Student: This site mixes greasy helical surface with charged side chains and a few strands. How does a small binder cover the nonpolar parts without burying charges that have no partner? The target is a DUF4258 domain-containing protein from the Microgenomates group, and the minibinder has 94 residues.

Target: MASHQRTYKNIVFTKHAAERMALRSIADHSVWETITYPESVKSEQKQSKRYIKTINGRRHFVVASYLPAEKKYLVVSTWIRGEDDRVPLAWTLITLPFKLLWKIALFIIKRISKL

Starting binder: STEELRALSNKEKRLALRILAELIAAIYQSGLKEAADQQVDEMVVFLMDYQENPSKEMLEKIDDFGNIFSDYLESGGSEEIFDELENNFMSIVN

Predicted starting complex, target first:
Amino acid sequence: MASHQRTYKNIVFTKHAAERMALRSIADHSVWETITYPESVKSEQKQSKRYIKTINGRRHFVVASYLPAEKKYLVVSTWIRGEDDRVPLAWTLITLPFKLLWKIALFIIKRISKL
Amino acid sequence: STEELRALSNKEKRLALRILAELIAAIYQSGLKEAADQQVDEMVVFLMDYQENPSKEMLEKIDDFGNIFSDYLESGGSEEIFDELENNFMSIVN
Repeated sequence: MASHQRTYKNIVFTKHAAERMALRSIADHSVWETITYPESVKSEQKQSKRYIKTINGRRHFVVASYLPAEKKYLVVSTWIRGEDDRVPLAWTLITLPFKLLWKIALFIIKRISKL
Repeated sequence: STEELRALSNKEKRLALRILAELIAAIYQSGLKEAADQQVDEMVVFLMDYQENPSKEMLEKIDDFGNIFSDYLESGGSEEIFDELENNFMSIVN
């Protein structure tokens, strides 16, 4: 599997992100292009942003945090969704969104706290 | 939301991690390994959001969290690895 300290231009990949890129056939350049020339950016996060770009029919999603001291982007997650990839629909139908998992955890904790 | 996590006591934070780890491990054991891996990514993003301006040291801890969690899933839910995961988690959120 890829190295733990993978970098490309001004991008640093977490070990976890790098392993998933290999499994999902996501190239370093595609991540860089998505961050540098995004089609959409969701910037509701303080230091983290979600960069979105369709490259060769594959909709790339990159979650990265900018490291001002190092002038680099730390990529924590990346994945593909789009018309060429049936995983997004199957993923939604098969798995619970993280928000729901979090709510389940909170519900259980609140029930225990009442005891 | 990260505000909800901040409001939890340390005991509740540990319990929240245990519950989430068990739920994600159940997804993993069902054969939906890619879906479980995505949930680990979502937790990493959640911790990044929890930290408003993480130091370099904190960013390394958050990266370690994702790696330890993946090891936890691959181990079939090892309690030994969970203890490591919990210690790391508390060093991030405490």

Tutor: We can take it step by step, comparing each variant with the current lead, the best design so far. Every structure and outcome here is computed, not measured.

Student: The binder's Q39 hydrogen-bonds to the target backbone at L96 and F98, and its F46 lies against target F98 and W102. Would Q39→I with F46→I hurt how it sticks?

Tutor: No, likely no real effect, so the starting design stays. I39 loses the hydrogen bonds but still meets target F98 and L101, while I46 keeps only F98. New contacts from binder L8 and L20 may compensate.

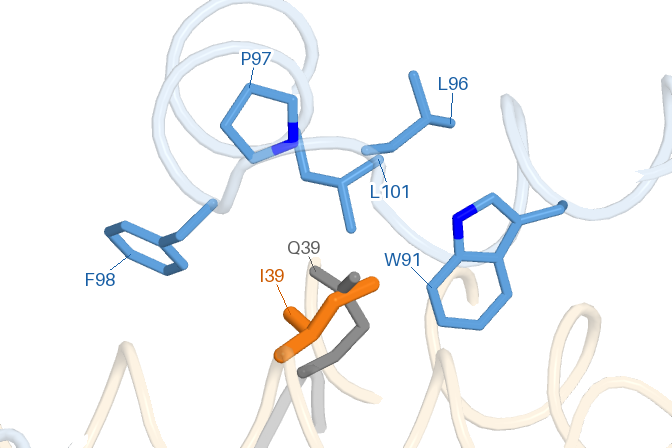
Q39→I beside target L96, F98 and L101, with the old side chain gray, the new one orange and target residues blue. Only one of the repeated predictions is pictured each time, with dashes for its possible hydrogen bonds; the text follows the consensus of the predictions, so the two can differ.

Student: Binder L5 rests on target W102, and binder L8 on target L106. Would L5→K with L8→K make the binder better?

Tutor: Probably not; it looks worse. The model cannot place this variant reliably. Charges probably suit that oily surface poorly, though either swap could be responsible.

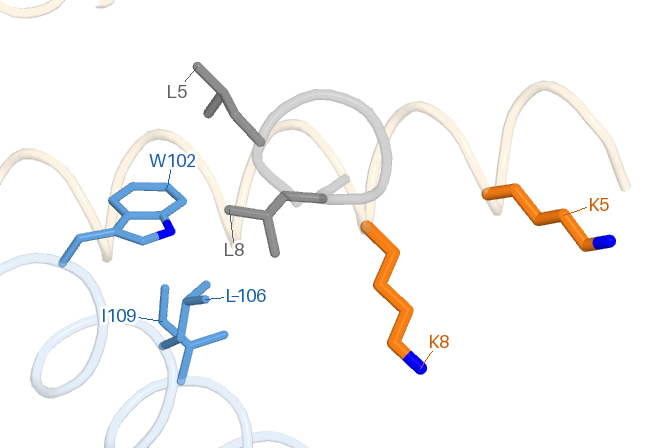
L5→K and L8→K, overlaid on the earlier pose, near target W102, L106 and I109.

Student: Binder L20 nestles among target L101, W102 and A105, and binder L32 touches target I94. With L20→F and L32→N, would it hold on more firmly?

Tutor: No, much less firmly, by prediction, and no dependable binding arrangement emerges. Phenylalanine may crowd a snug spot, or asparagine may forfeit a useful nonpolar contact.

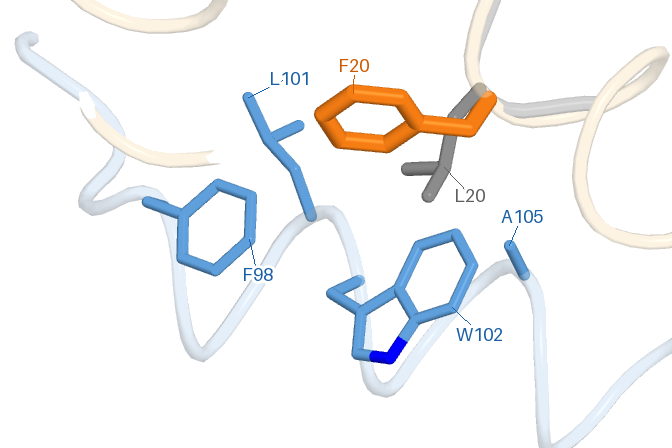
L20→F among target F98, L101, W102 and A105.

Student: Binder F46 covers target F98 and W102, while binder D63 meets target T14 and hydrogen-bonds to the backbone of K15. Does F46→E with D63→L help or hurt?

Tutor: It is predicted to hurt, and the placement becomes uncertain. Position 46 tolerated isoleucine, but a charge against aromatic rings is plausibly costlier. Leucine at 63 also cannot make that hydrogen bond.

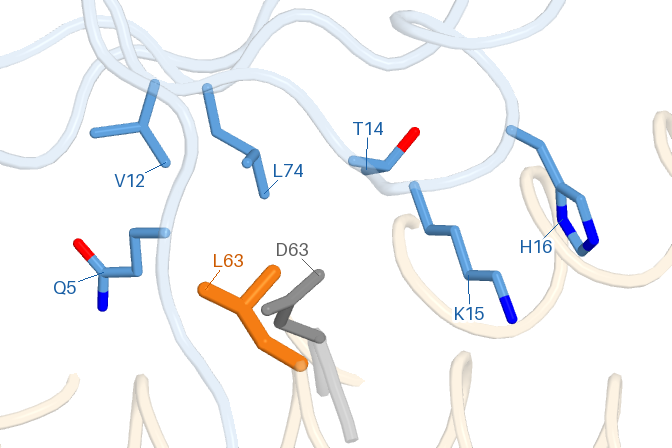
D63→L near target T14, K15 and H16.

Student: Binder M48 touches target V76, and binder N67 only grazes target K15 and H16. Would M48→L with N67→I hurt binding?

Tutor: No, it should help, actually, and this becomes the current lead. L48 meets target L74, and I67 settles against target K15. Lysine's long hydrocarbon stem can offer a nonpolar surface, which may explain part of the pair's gain.

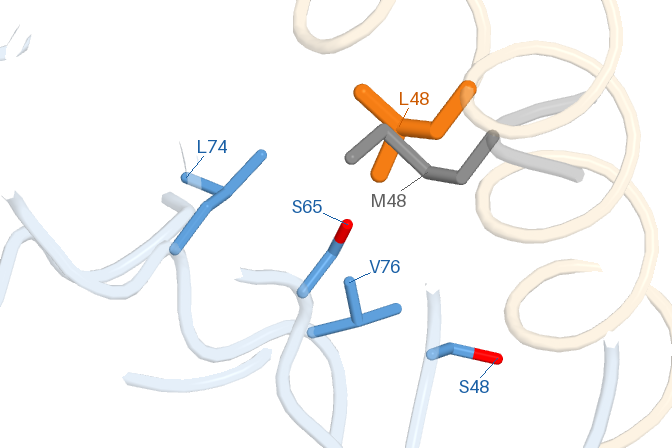
M48→L near target S48, S65, L74 and V76.

Student: Binder E12 leans on target I109, and binder E60 on target M1. Would E12→A with E60→P improve things?

Tutor: Probably not; it looks far worse, with no convincing docked structure. Alanine has less reach, and proline lacks the backbone NH that a helix needs, so it may distort the binder's fourth helix.

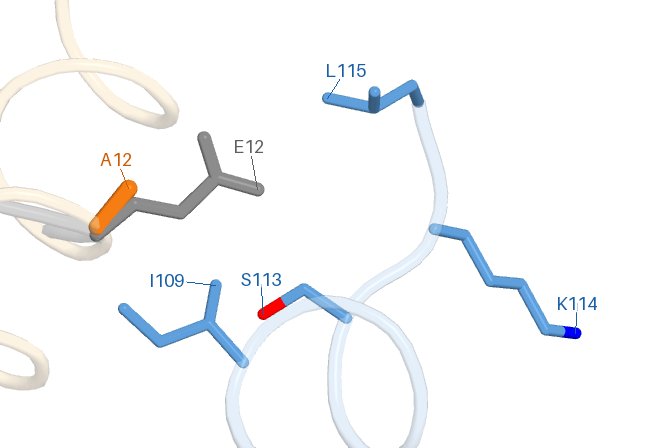
E12→A, overlaid on the earlier pose, near target I109 and S113.

Student: Binder L20 contacts target L101, W102 and A105, and binder D63 contacts target T14. Would L20→S with D63→H give a firmer hold?

Tutor: No, the predicted hold is much weaker, and the pose is unresolved. Serine could leave a gap in the hydrophobic patch. Both larger and smaller replacements for L20 now accompany big losses, suggesting that fit matters, but neither comes alone.

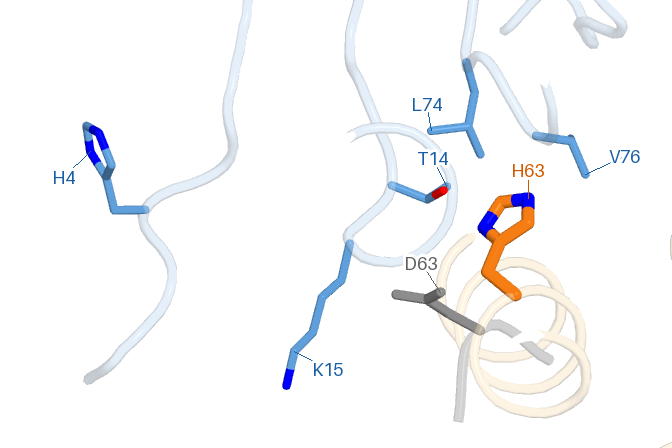
D63→H near target T14, K15 and L74.

Student: Binder A16 hardly reaches target W102, A105 and I109. Does A16→L help or hurt?

Tutor: Neither, in the model, so the current lead stands. Leucine does reach those residues, but binder E4 stops resting on target W102. One contact may simply be traded for another.

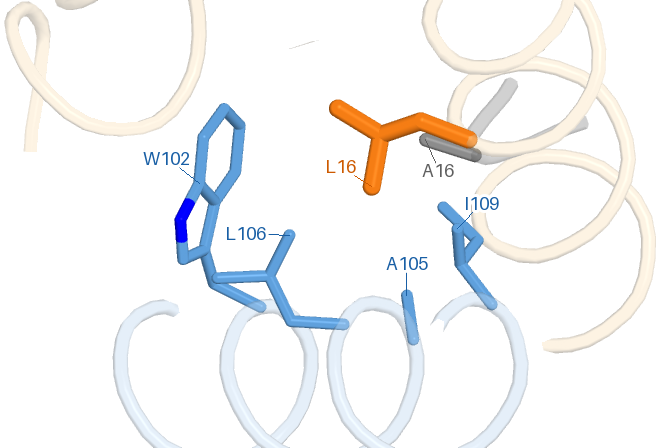
A16→L beside target W102, A105 and I109.

Student: Binder D37 sits against target R20. Would D37→L hurt how the binder sticks?

Tutor: No, it is expected to help, and it is carried forward. L37 lies against the same arginine. The starting design has a salt bridge there, but it is absent just before this swap. Leucine may cover arginine's stem better, and it also favors a helix more than aspartate does.

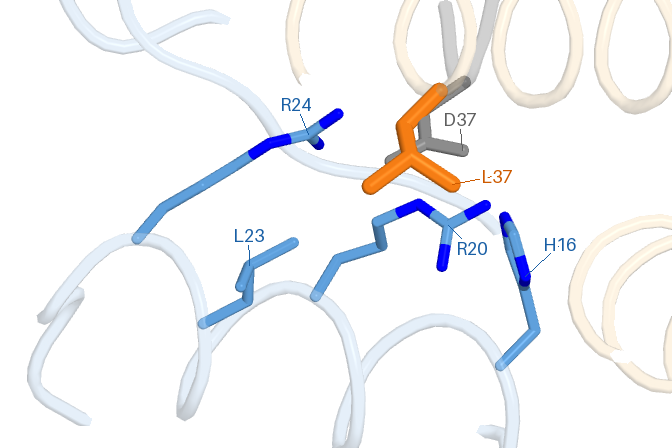
D37→L near target H16, R20, L23 and R24.

Student: Binder V45 touches target V63 and W79, and binder L59 touches target L74. Would V45→I with L59→Y make the binder better?

Tutor: Probably, yes, and both join the current lead. I45 keeps the same partners with a little more bulk. Y59 spreads over target S65, L67 and L74 and hydrogen-bonds to S65, while binder D49 and Q51 gain hydrogen bonds to the target's K46–Q47 loop. Fuller coverage of the strands may be the reason, though the swaps cannot be credited separately.

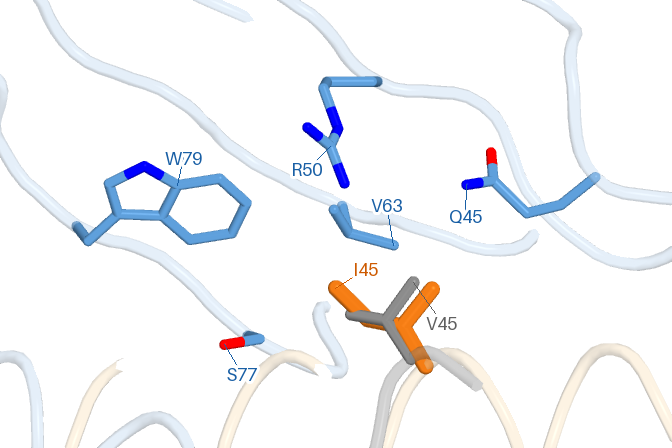
V45→I near target V63, S77 and W79.

Student: Binder E52 forms a salt bridge with target K46 and a backbone hydrogen bond with target Q47. Binder S70 hydrogen-bonds to target R20. With E52→D and S70→A, would the grip be firmer?

Tutor: No, looser, according to the prediction. D52 keeps the salt bridge but loses the bond to Q47, and A70 scarcely meets R20. Either lost hydrogen bond could account for it.

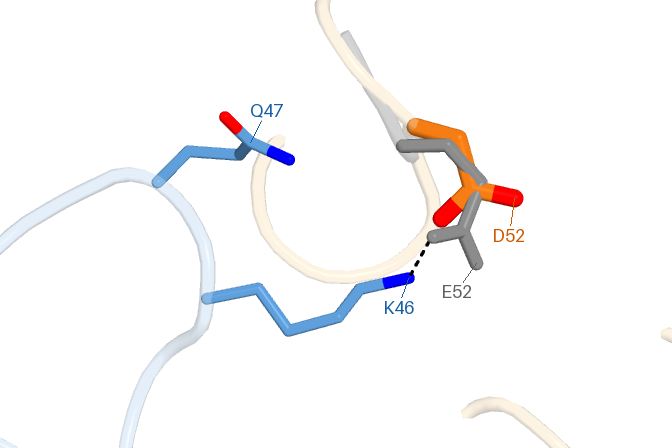
E52→D beside target K46 and Q47.

Student: The binder's L23 rests on target I104. Does L23→Y help or hurt?

Tutor: The model says it hurts. Tyrosine meets target L101 and hydrogen-bonds to the backbone of I94 and L96, but leaves I104. Binder Q39 also loses its contacts with target F98 and L101, so the bigger ring may disturb its neighbors more than its new bonds repay.

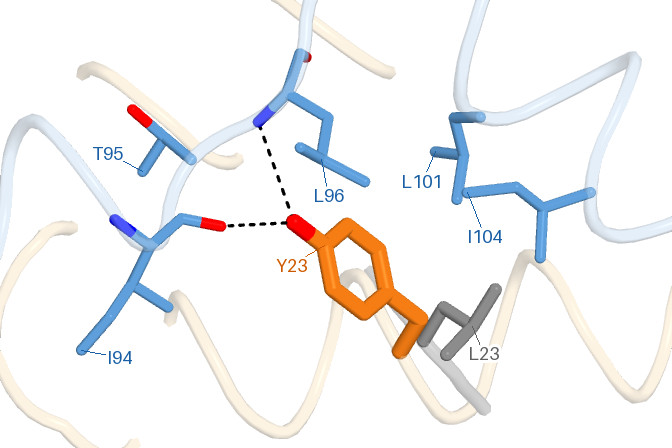
L23→Y near target I94, L96, L101 and I104.

Student: Binder E52 engages target K46 and Q47, and binder Y59 covers target S65, L67 and L74. Would E52→G with Y59→R hurt binding?

Tutor: Yes, it's predicted to hurt a great deal. G52 loses the salt bridge, and neighboring binder residues let go of target Q47. R59 keeps target L67 and pairs with target E70, but abandons S65 and L74. The new charge pair apparently cannot repay the combined losses.

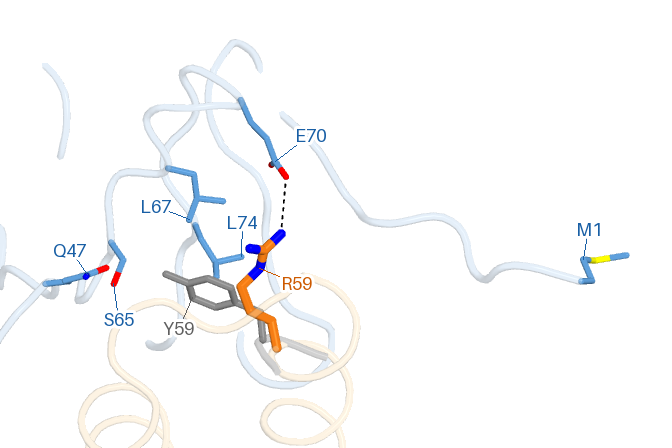
Y59→R near target S65, L67, E70 and L74.

Student: Binder K56 touches target M1, and binder S70 hydrogen-bonds to target R20. Would K56→W with S70→D make a better binder?

Tutor: Probably, yes, making this the current lead. W56 lies across target A2, L67, E70 and L74 and hydrogen-bonds to E70. Binder D70 forms a salt bridge with target R20 and a hydrogen bond with H16, despite the like charge of target E19 nearby. Both the broad ring and the charge pairing could contribute.

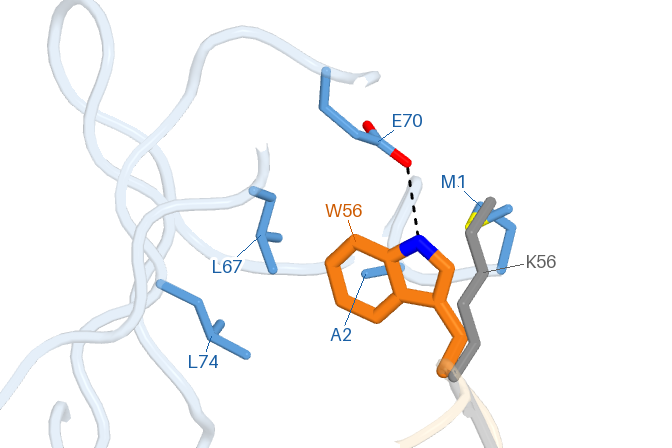
K56→W near target A2, L67, E70 and L74.

Student: Binder I19 sits on target A105 and I108. With I19→L, would it hold more firmly?

Tutor: No, about as firmly as before, by prediction, so I19 stays. Leucine adds target I109, while binder L23 slips off target I104 and binder Y59 loses its hydrogen bond. Either nonpolar shape seems acceptable here.

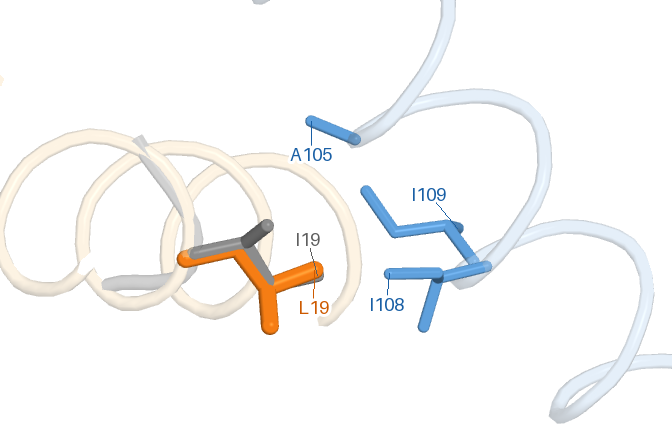
I19→L beside target A105, I108 and I109.

Student: Binder I67 lies against target K15 and H16. Does I67→T help or hurt?

Tutor: It is expected to hurt. Threonine only brushes those residues, as the original asparagine did. This single swap suggests that position 67 benefits from nonpolar bulk, even beside polar partners.

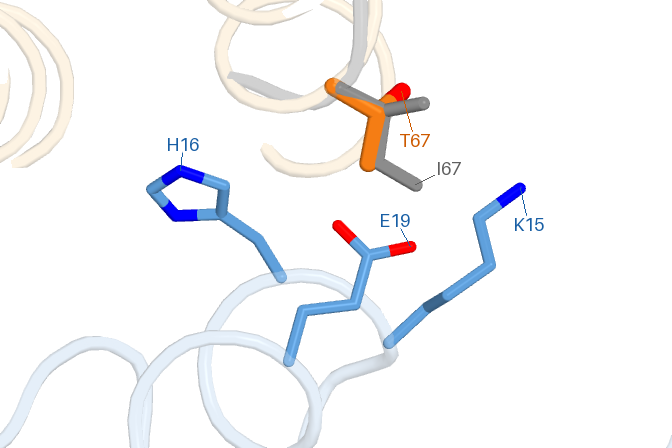
I67→T near target K15, H16 and E19.

Student: Binder E34 makes a salt bridge with target R24. Would E34→F hurt how it sticks?

Tutor: Yes, it's predicted to hurt. Phenylalanine meets target L23, D84 and D85, with a backbone hydrogen bond to D85, but the salt bridge is gone. A ring beside acidic residues is probably a poor exchange for a matched charge.

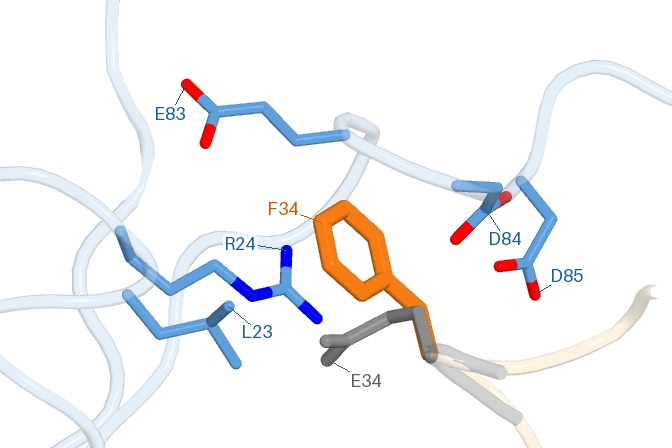
E34→F near target L23, R24, D84 and D85.

Student: Binder L8 touches target L106. Would L8→Q make the binder better?

Tutor: Probably not; it looks worse. Glutamine finds no stable partner, the binder shifts, and its E4 loses target W102 and L106. L8 may anchor this end, which also fits the earlier result with lysine.

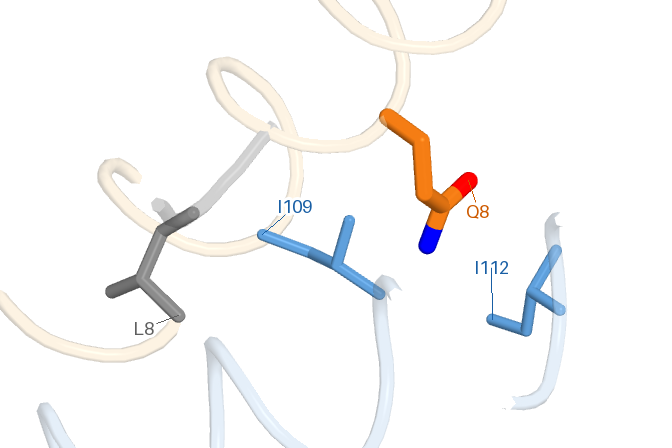
L8→Q near target I109 and I112, with the old binder overlaid on the new pose.

Student: Which design comes out best overall?

Tutor: The one carrying D37→L, V45→I, M48→L, K56→W, L59→Y, N67→I and S70→D. It is predicted to bind far better than the start, with a confidently modelled interface.

Final binder: STEELRALSNKEKRLALRILAELIAAIYQSGLKEAALQQVDEMVIFLLDYQENPSWEMYEKIDDFGIIFDDYLESGGSEEIFDELENNFMSIVN

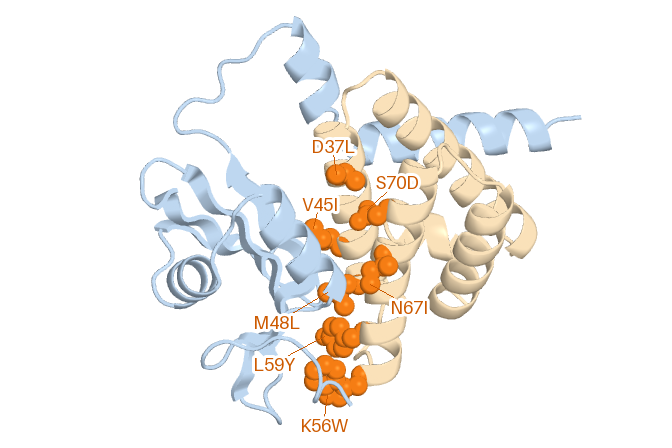
The whole final complex, with the target pale blue, the binder pale orange and side chains that differ from the start as orange spheres.

Student: So what does this target want from a binder?

Tutor: On the target helix from F98 to I109, the predictions favor nonpolar side chains that fit: leucine at binder positions 8 and 23, probably at 5 and 20 too, isoleucine or leucine at 19, and a hydrophobe at 46. Extra bulk brings nothing at 16 and is a liability at 23.

Over the target's strands and adjoining loop, they favor binder I45 and L48, plus the aromatics W56 and Y59, which combine broad coverage with hydrogen bonding. All of these arrive in paired swaps, so their individual shares are uncertain.

Around the target's basic residues, they favor a mixture. Binder L37 and I67 lie along target R20 and K15, while binder E34, D41 and D70 pair with R24 or R20, and binder E52 pairs with target K46. Binder D63, bonded to the target backbone, looks worth keeping.

The predictions argue against polar or charged replacements for the hydrophobic anchors, against giving up established salt bridges, and probably against proline within a helix. A new contact is only worth having if it outweighs what it displaces.